A proline, exposed on a proline-rich loop and ringed by the binder's aromatic side chains, is the landmark of this site on a HutD-family protein from Pleomorphomonas. The binder is a 93-residue minibinder. All structures and binding effects here are computed, not measured.

Target sequence: MSLRLLTAADFRRLPWQNGRGTTLELVRHDDTSGTLLWRLSVADVVEPGPFSPLPGIDRVITLIDGNGFDLDFGGMRPPVSLRPFEPQAFSGDWPTVASAVHGPSRDFNVMTARGTIIAEVGLAEDGAMEADFAYIFAAHGSVTVKAADAIVRAETGELVECRQENAMSVEGDDLGAVLVVRLSRTDGTTIPGA

Starting binder: MYNDPDFRFTEDISDDWLRQLYVFYAKFFFDEEELEKVSEEDFEEIYEELKDFLIEKNLTFDDFIDFIVELAEAFREGGDLRDVLDDFIERFD

Predicted starting complex, target first:
């Protein structure tokens, strides 16, 4: 199947140990030994605080709702102020805190195994595209993805998994709120069609 | 705690990396002026025992952050930082 719709029935709600929130895991893919290869999630940030470390993981975070916050890396690197729908890359190796939190914010996260999987995160554009392997996430509104033999519509909070599509089109009412996550392997081979 | 990973301390963790984590979060919870008043020797002794215990018990990042918060609170109250470590160890033994 070249297009697959992922909905709330496919997601996992992961409560935080401190009881103060949850993370919605949209996708998780591990290697055969159970080591994370890639993960997509949505989380709320309501107060300043630490991010758990993810050694060996590259991250891309995108603010999708609320007033935003800063990623503070303790002076070893400049802080990053999150702006709506502007993806920001950082390392899971880095000690990180959310700071300058002014009310609740929600963020979309992409995590990949460094040295194995590369992620490119951007906004959807109306019209034709192609993908070896991608996720198209509707943060707001809806998005319709059309391929040669399939049409899939994702509502808000849903995503489309796209595999080996040479020609497809993306349409939606608010494409500025639709994220495209392209994944590729560092060795140049195709992510398995499964 | 804004994180979705199930991080646990294991023997595979680099000492240099864990030291960076410890120093970073100590600076966050103690603030800069408070941390300057803590004996460097005491801070190092606590780290070495904490590291071994975190790994031995396969503790979580939340457990680690709770310890650092308790350490900072005890410092502000004029308490013995070693007592915080002893209480933490007893809690998980």
């Amino acid at each position: 199947m070249s297009l697959r719709l992922l909905t709330a029935a496919d997601f996992r709600r992961l409560p935080w140990q401190n009881g103060r929130g949850t993370t919605l895991e949209l996708v998780r893919h591990d290697d055969t030994s159970g080591t994370l290869l890639w993960r997509l999630s949505v989380a709320d940030v309501v107060e300043p605080g630490p991010f758990s470390p993810l050694p060996g993981i590259d991250r891309v975070i995108t603010l999708i709702d609320g007033n935003g916050f800063d990623l503070d890396f303790g002076g070893m690197r400049p802080p990053v102020s999150l702006r709506p729908f502007e993806p920001q890359a950082f390392s899971g190796d880095w000690p990180t805190v959310a700071s300058a939190v002014h009310g609740p914010s929600r963020d979309f996260n992409v995590m990949t195994a460094r040295g194995t999987i590369i992620a490119e995160v951007g906004l959807a554009e109306d019209g034709a595209m192609e993908a070896d392997f991608a996720y198209i996430f509707a943060a707001h509104g809806s998005v319709t993805v059309k391929a040669a033999d399939a049409i899939v519509r994702a509502e808000t909070g849903e995503l489309v998994e796209c595999r080996q599509e040479n020609a497809m089109s993306v349409e939606g009412d608010d494409l500025g709120a639709v994220l495209v996550v392209r994944l590729s392997r560092t060795d140049g081979t195709t992510i398995p069609g499964a | 705690m804004y994180n979705d990973p199930d991080f646990r301390f294991t023997e595979d963790i680099s000492d240099d990396w864990l030291r960076q984590l410890y120093v970073f979060y100590a600076k966050f919870f103690f603030d800069e002026e408070e941390l300057e008043k803590v004996s460097e020797e005491d801070f190092e002794e606590i780290y070495e025992e904490l590291k071994d215990f975190l790994i031995e018990k396969n503790l979580t990042f939340d457990d680690f952050i709770d310890f650092i918060v308790e350490l900072a609170e005890a410092f502000r109250e004029g308490g013995d930082l070693r007592d915080v470590l002893d209480d933490f160890i007893e809690r998980f033994d």

That proline is the target's Pro50, and the binder's Tyr25, Phe29, Phe61 and Ile65 gather around it. The binder's opening loop sets Tyr2 against target Trp16 and Phe51, while its first helix lays Leu21 and Phe24 over target Pro95. Each trial adds mutations to the template, the best binder so far, which is initially the starting design.

Trial 1 changes asparagine 3 to valine and isoleucine 65 to tyrosine, and is predicted to hurt binding badly. In the template, Asn3 hydrogen-bonds to the backbone of target Ser52, and Ile65, in the fourth helix, rests on target Pro50. Valine lacks the polar group and tyrosine may crowd the proline, but the variant cannot be placed reliably, so neither explanation can be checked.

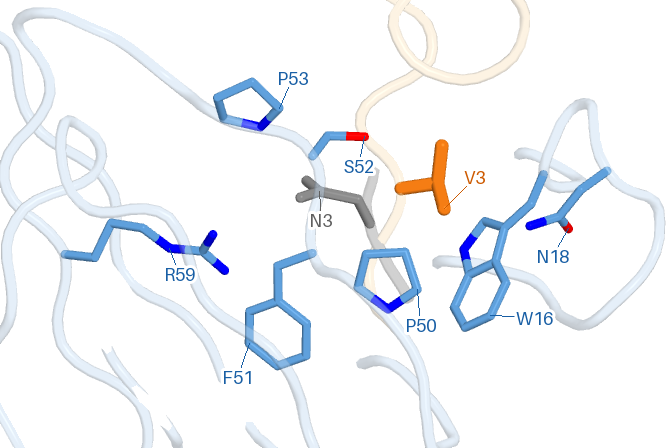
Asparagine 3 to valine, with the old side chain in gray, the new one in orange, and target residues including Ser52 and Arg59 in blue. Throughout, dashed lines are the polar contacts of just the one model drawn; the text follows the consensus of the predictions, so the two can differ.

Trial 2 takes asparagine 3 to aspartate and glutamine 20 to methionine, and the modelled hold is about as firm as the template's. Asp3 exchanges the contact with target Ser52 for a salt bridge to Arg59. Met20 lies against target Met76 and Pro95, where glutamine only grazed the proline. These new contacts bring no clear net benefit, and the template stands.

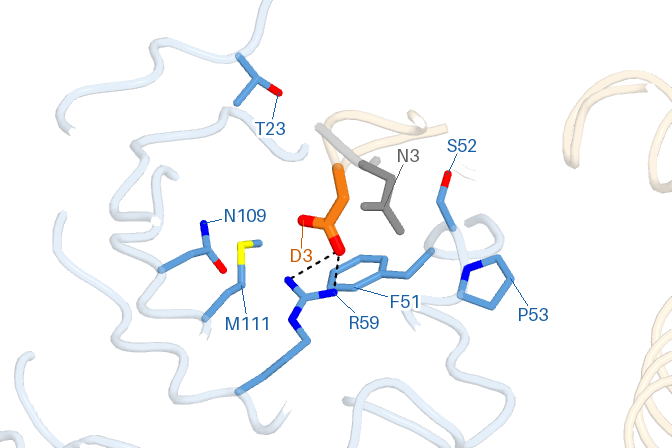
Asparagine 3 to aspartate, near target Thr23, Ser52 and Arg59.

Trial 3, asparagine 3 to aspartate with aspartate 4 to glutamate, keeps predicted affinity near the template's level. The longer Glu4 forms a salt bridge with target Arg39, which Asp4 hardly reached, and meets Leu54. Asp3 again pairs with target Arg59 but also sits near target Asp107, whose like charge may offset the attraction. Neither mutation is kept.

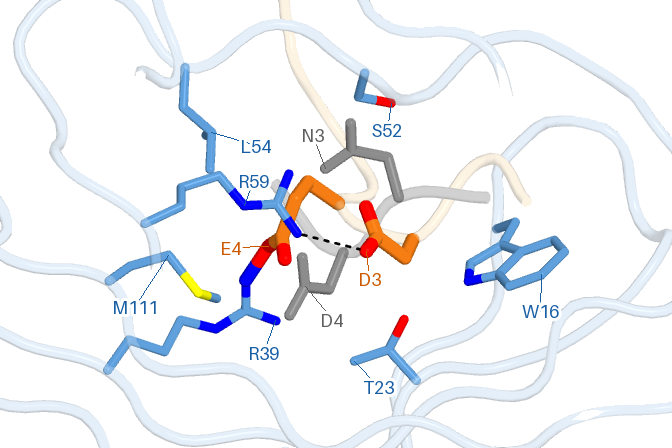
Asparagine 3 to aspartate and aspartate 4 to glutamate, with target Arg39, Leu54 and Arg59.

Trial 4 combines aspartate 4 to phenylalanine with tyrosine 25 to aspartate, and loses heavily to the template on predicted affinity. No dependable bound arrangement emerges. Tyr25 normally spans target Pro50 and Val97 and hydrogen-bonds to the backbone of Phe51 and Thr96. A short, charged side chain probably suits that space poorly, although the bulky Phe4 may contribute too.

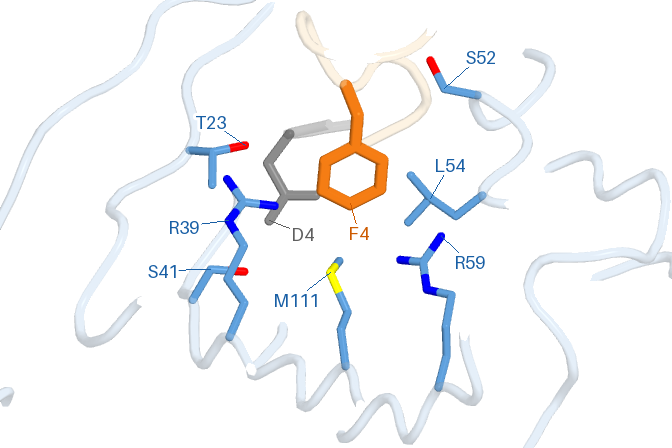
Aspartate 4 to phenylalanine, among target Thr23, Arg39 and Leu54.

Trial 5 changes methionine 1 to glycine and phenylalanine 24 to histidine, which seems to hurt binding in the prediction. Position 1 only brushes the target either way. His24 keeps the phenylalanine's contacts with target Gly74, Pro95 and Val97, and meets Asp72 in place of Phe73 and Thr96. A polar ring may cover this largely nonpolar patch less well, and glycine may loosen the binder's terminus.

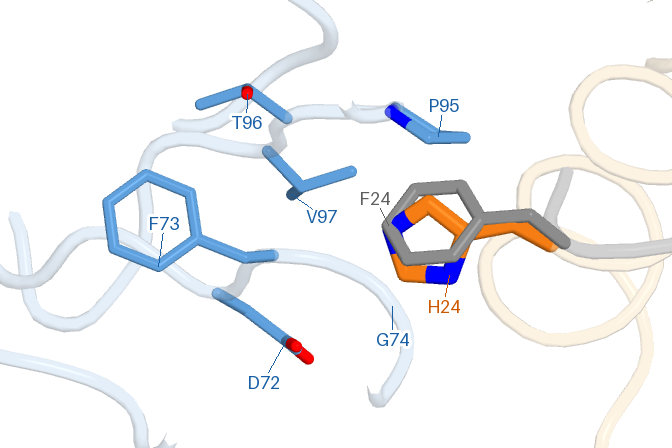
Phenylalanine 24 to histidine, with target Asp72, Gly74, Pro95 and Val97.

Trial 6 pairs leucine 21 to glutamate with phenylalanine 61 to tyrosine, and the modelled hold is far looser than the template's. The variant has no trustworthy placement. Glutamate would put a charge where leucine covers target Pro95, and tyrosine would add a hydroxyl where Phe61 fits along the target loop from Pro50 to Pro53. Either polar group could be costly to bury.

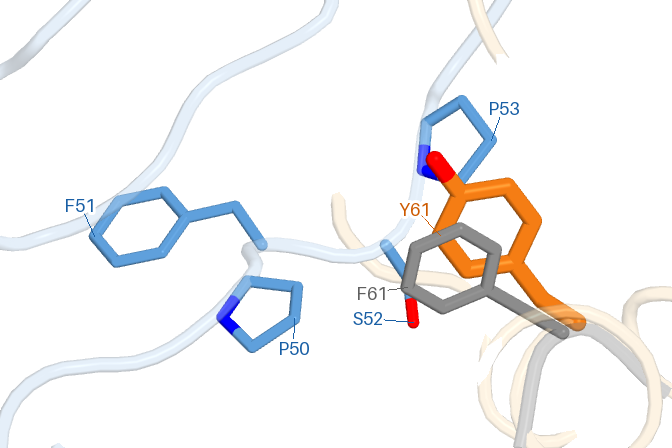
Phenylalanine 61 to tyrosine, overlaid on the template's pose beside target Pro50, Phe51, Ser52 and Pro53.

Trial 7, proline 5 to glutamate with leucine 21 to phenylalanine, raises predicted affinity above the template's. Where proline scarcely met target Arg39, Glu5 forms salt bridges with Arg28 and Arg39 and leans on Leu54. Phe21 keeps leucine's contact with target Pro95 and extends to Pro53, Asp93 and Trp94. Charge pairing and fuller packing between the target's loops are both plausible causes, and both mutations enter the template.

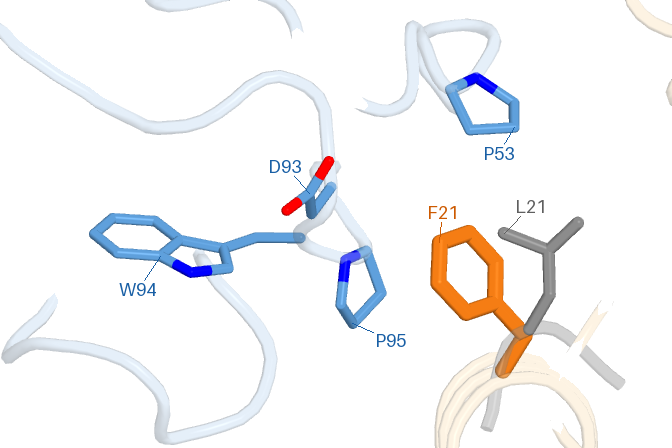
Leucine 21 to phenylalanine, with target Pro53, Asp93, Trp94 and Pro95.

Trial 8 takes aspartate 6 to arginine and glutamine 20 to lysine, and roughly ties with the new template on predicted affinity. Position 6 only skims target Gln17 with either charge. Lys20 gives up glutamine's contact with target Pro95 and just reaches Met76. Both positions look like tolerant edges of the interface, and the template is unchanged.

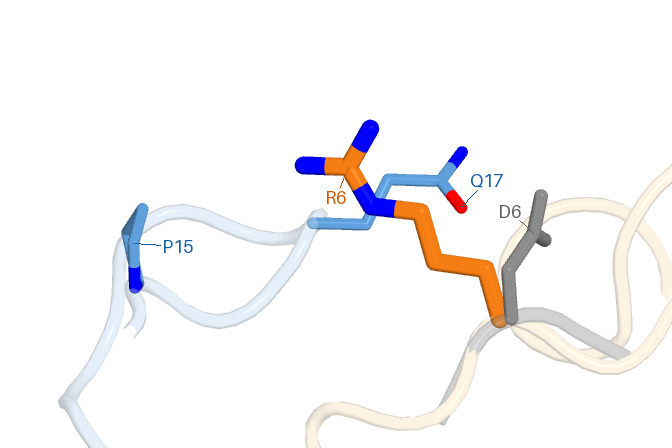
Aspartate 6 to arginine, near target Pro15 and Gln17.

Trial 9 changes aspartate 6 to asparagine and phenylalanine 21 to valine, and is expected to hurt binding. Asn6 loses an already faint contact with target Gln17. Val21 withdraws from target Pro53, Asp93 and Trp94 and hardly reaches Pro95. The vacated space is the likelier cause, which suggests that position 21 needs bulk as well as hydrophobicity.

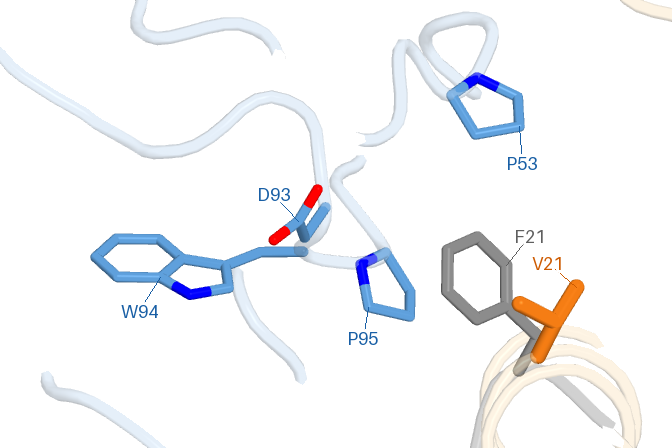
Phenylalanine 21 to valine, with target Pro53, Asp93, Trp94 and Pro95.

Trial 10 combines tryptophan 17 to proline with phenylalanine 61 to isoleucine, leaving a much looser computed hold than the template's. The bound pose is uncertain. In the template, Trp17 lies on target Pro53 and hydrogen-bonds to the backbone of Asp93. Proline has neither that reach nor a hydrogen-bond donor, while isoleucine lacks the flat face that Phe61 presents to the target's Pro50 loop.

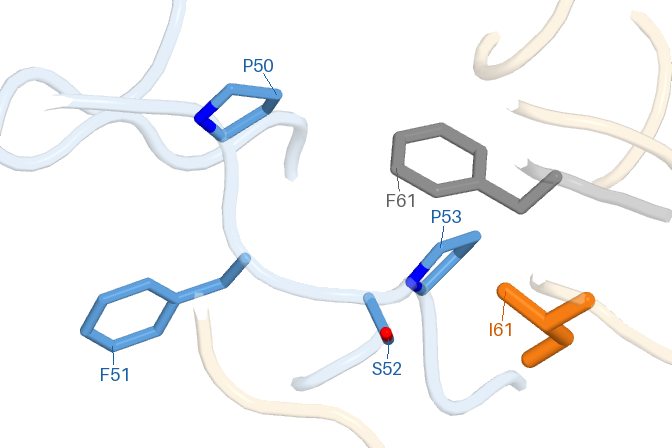
Phenylalanine 61 to isoleucine, beside target Pro50, Phe51, Ser52 and Pro53.

Trial 11, phenylalanine 7 to leucine with tyrosine 25 to proline, sharply lowers predicted affinity from the template's level. No convincing complex forms in the model. The mutations remove one ring from target Pro53 and Pro55 and another from Pro50, Pro95 and Val97. Proline also cannot make tyrosine's hydrogen bond to target Thr96, and probably distorts the binder's first helix.

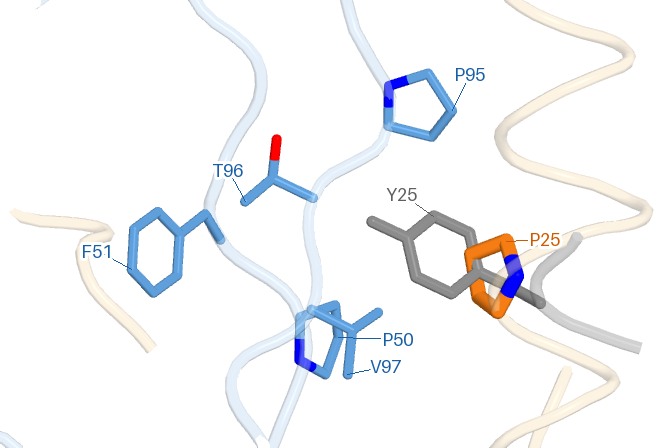
Tyrosine 25 to proline, among target Pro50, Pro95, Thr96 and Val97.

Trial 12 pairs phenylalanine 29 to tryptophan with phenylalanine 61 to leucine, and falls far behind the template on predicted affinity. Both original rings touch target Pro50, and the variant cannot be positioned with confidence. Since both replacements are hydrophobic, shape appears to matter here: tryptophan may be too large, leucine too small, or both.

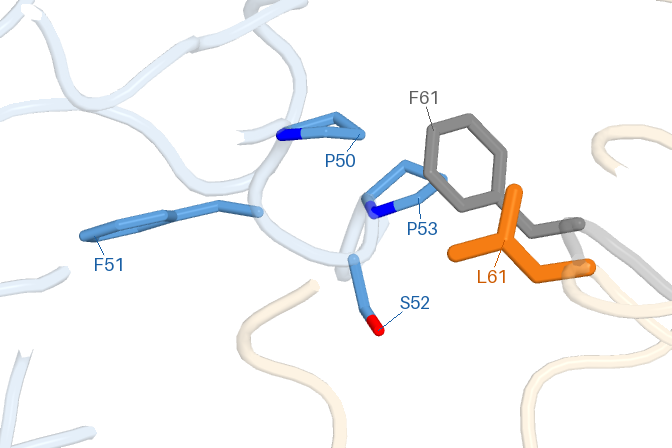
Phenylalanine 61 to leucine, beside target Pro50, Phe51, Ser52 and Pro53.

Trial 13 changes asparagine 3 to serine and phenylalanine 28 to histidine, and is predicted to help binding. Ser3 stays against target Ser52 without asparagine's hydrogen bond, and His28 rests on target Val97 as phenylalanine did. Both side chains are smaller, but the contacts do not explain the gain or assign it to either. Both mutations join the template.

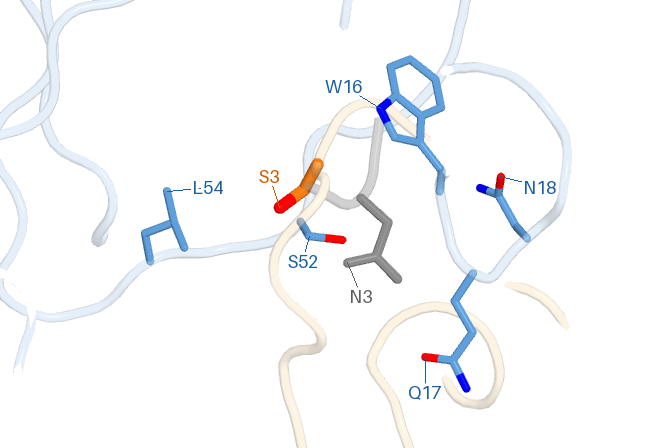
Asparagine 3 to serine, near target Trp16, Asn18 and Ser52.

Trial 14 takes glutamine 20 to alanine and phenylalanine 24 to histidine, and the modelled hold is far looser than the updated template's. Ala20 nearly loses touch with target Pro95. His24 keeps the phenylalanine's neighbours and adds hydrogen bonds to the backbone of target Asp72 and Gly74, while binder Phe61 slips off target Pro50 and Phe51. The new bonds apparently do not make up for the lost nonpolar packing.

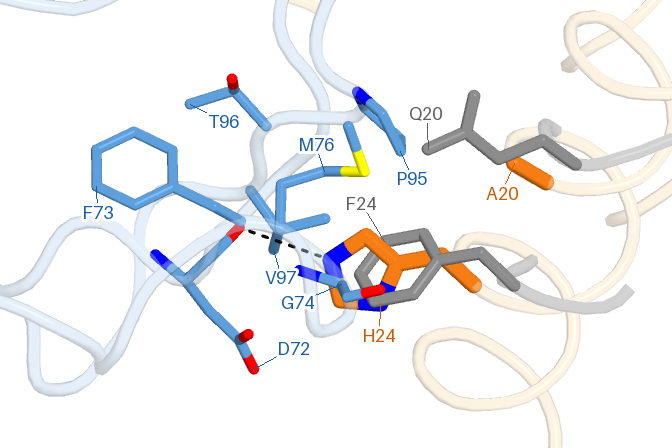
Phenylalanine 24 to histidine and glutamine 20 to alanine, with target Asp72, Gly74, Met76 and Pro95.

Trial 15, phenylalanine 24 to histidine with glutamate 70 to aspartate, greatly lowers predicted affinity relative to the template. Position 70 has no lasting target contact in either form, so suspicion falls on His24. It again bonds to the backbone of target Asp72 and Gly74, but those bonds may not repay the cost of stripping water from a polar ring.

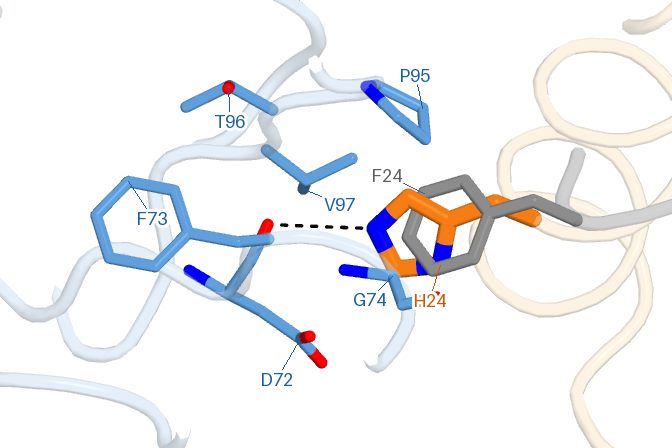
Phenylalanine 24 to histidine, beside target Asp72, Phe73, Gly74 and Val97.

Trial 16 combines tyrosine 2 to phenylalanine with phenylalanine 61 to leucine, and loses to the template by a wide margin on predicted affinity. Phe2 still lies against target Trp16, Val45 and Phe51, but its backbone no longer bonds to Pro50. Leu61 retains only Pro53 of the target loop that phenylalanine covered. This fits a need for the ring at 61, though the two effects cannot be separated.

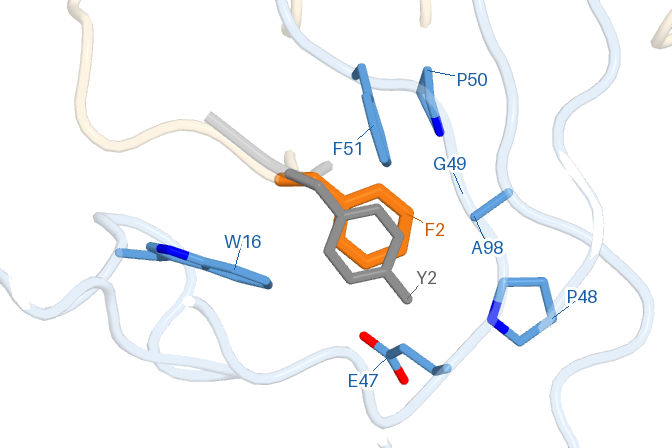
Tyrosine 2 to phenylalanine, among target Trp16, Pro50, Phe51 and Ala98.

Trial 17 changes phenylalanine 9 to tyrosine and phenylalanine 24 to histidine, and is expected to hurt binding severely. Neither residue at position 9 engages the target steadily. His24 touches target Asp72, Gly74, Pro95 and Val97 as phenylalanine does, this time without hydrogen bonds, and binder Gln20 leaves target Pro95. With the ring's neighbours unchanged, its polarity is a plausible cause.

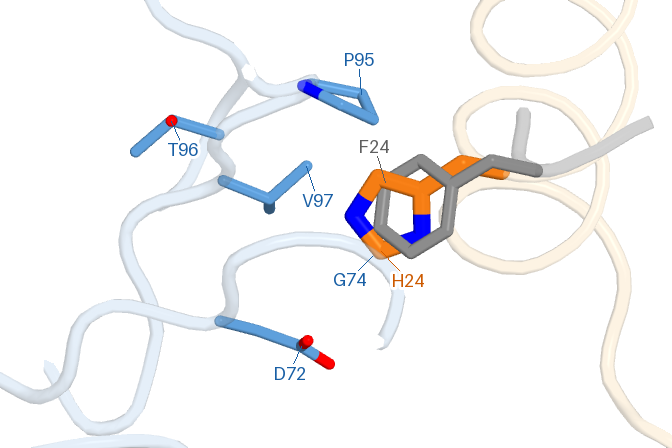
Phenylalanine 24 to histidine, near target Gly74, Pro95, Thr96 and Val97.

Trial 18 pairs aspartate 16 to glutamate with phenylalanine 24 to histidine, and the computed hold is much looser than the template's. Position 16 makes no stable contact before or after. His24 bonds to the backbone of target Asp72 and Gly74, but binder Tyr25 loses its bond to target Thr96 and binder Phe61 leaves target Pro50. His24 is never tested alone, yet it accompanies a predicted loss whatever its partner.

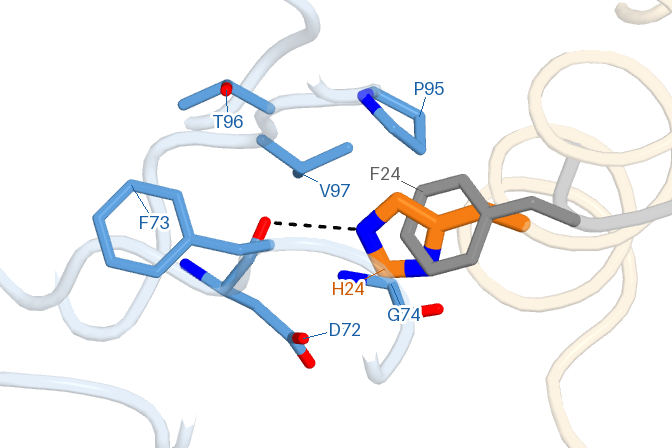
Phenylalanine 24 to histidine, with target Asp72, Gly74, Pro95 and Thr96.

The best design overall is the template from trial 13. It carries asparagine 3 to serine, proline 5 to glutamate, leucine 21 to phenylalanine and phenylalanine 28 to histidine. Its interface is modelled with confidence, and it is predicted to bind far better than the starting design.

Final binder: MYSDEDFRFTEDISDDWLRQFYVFYAKHFFDEEELEKVSEEDFEEIYEELKDFLIEKNLTFDDFIDFIVELAEAFREGGDLRDVLDDFIERFD

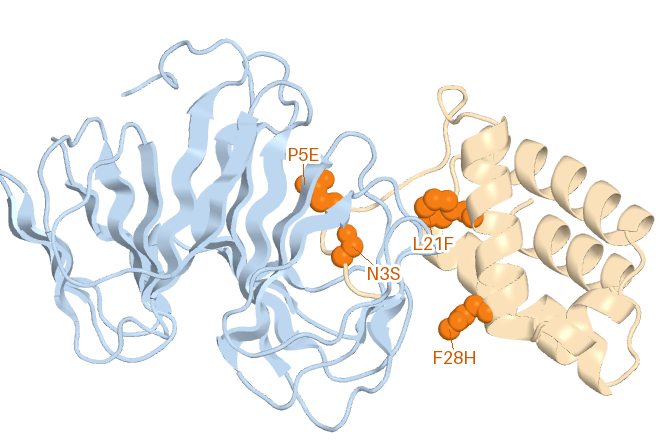
The whole final complex, with the target in pale blue, the binder in pale orange and the side chains that differ from the start as orange spheres.

The predictions favor a binder that covers this target's prolines with aromatic rings. On the binder, that means Phe61 along the target loop from Pro50 to Pro53, Phe21 between target Pro53 and Pro95, and Phe24 and Tyr25 over target Pro95 and Val97. Binder Tyr2, Phe7, Trp17 and Phe29 complete the surface, and Tyr2, Trp17 and Tyr25 also hydrogen-bond to the target's backbone. Toward the edge, the favored binder has glutamate at 5, facing target Arg28, together with serine at 3 and histidine at 28. Binder positions 6 and 20 appear to allow some variety.

Every mutation is tested in a pair, so these preferences remain inferences. Within that limit, the predictions argue against a small or charged side chain at binder position 21, histidine at 24, proline at 17 or 25, aspartate at 25, and even conservative replacements of Phe61. They favor keeping the nonpolar rings closely fitted over trading that fit for extra hydrogen bonds.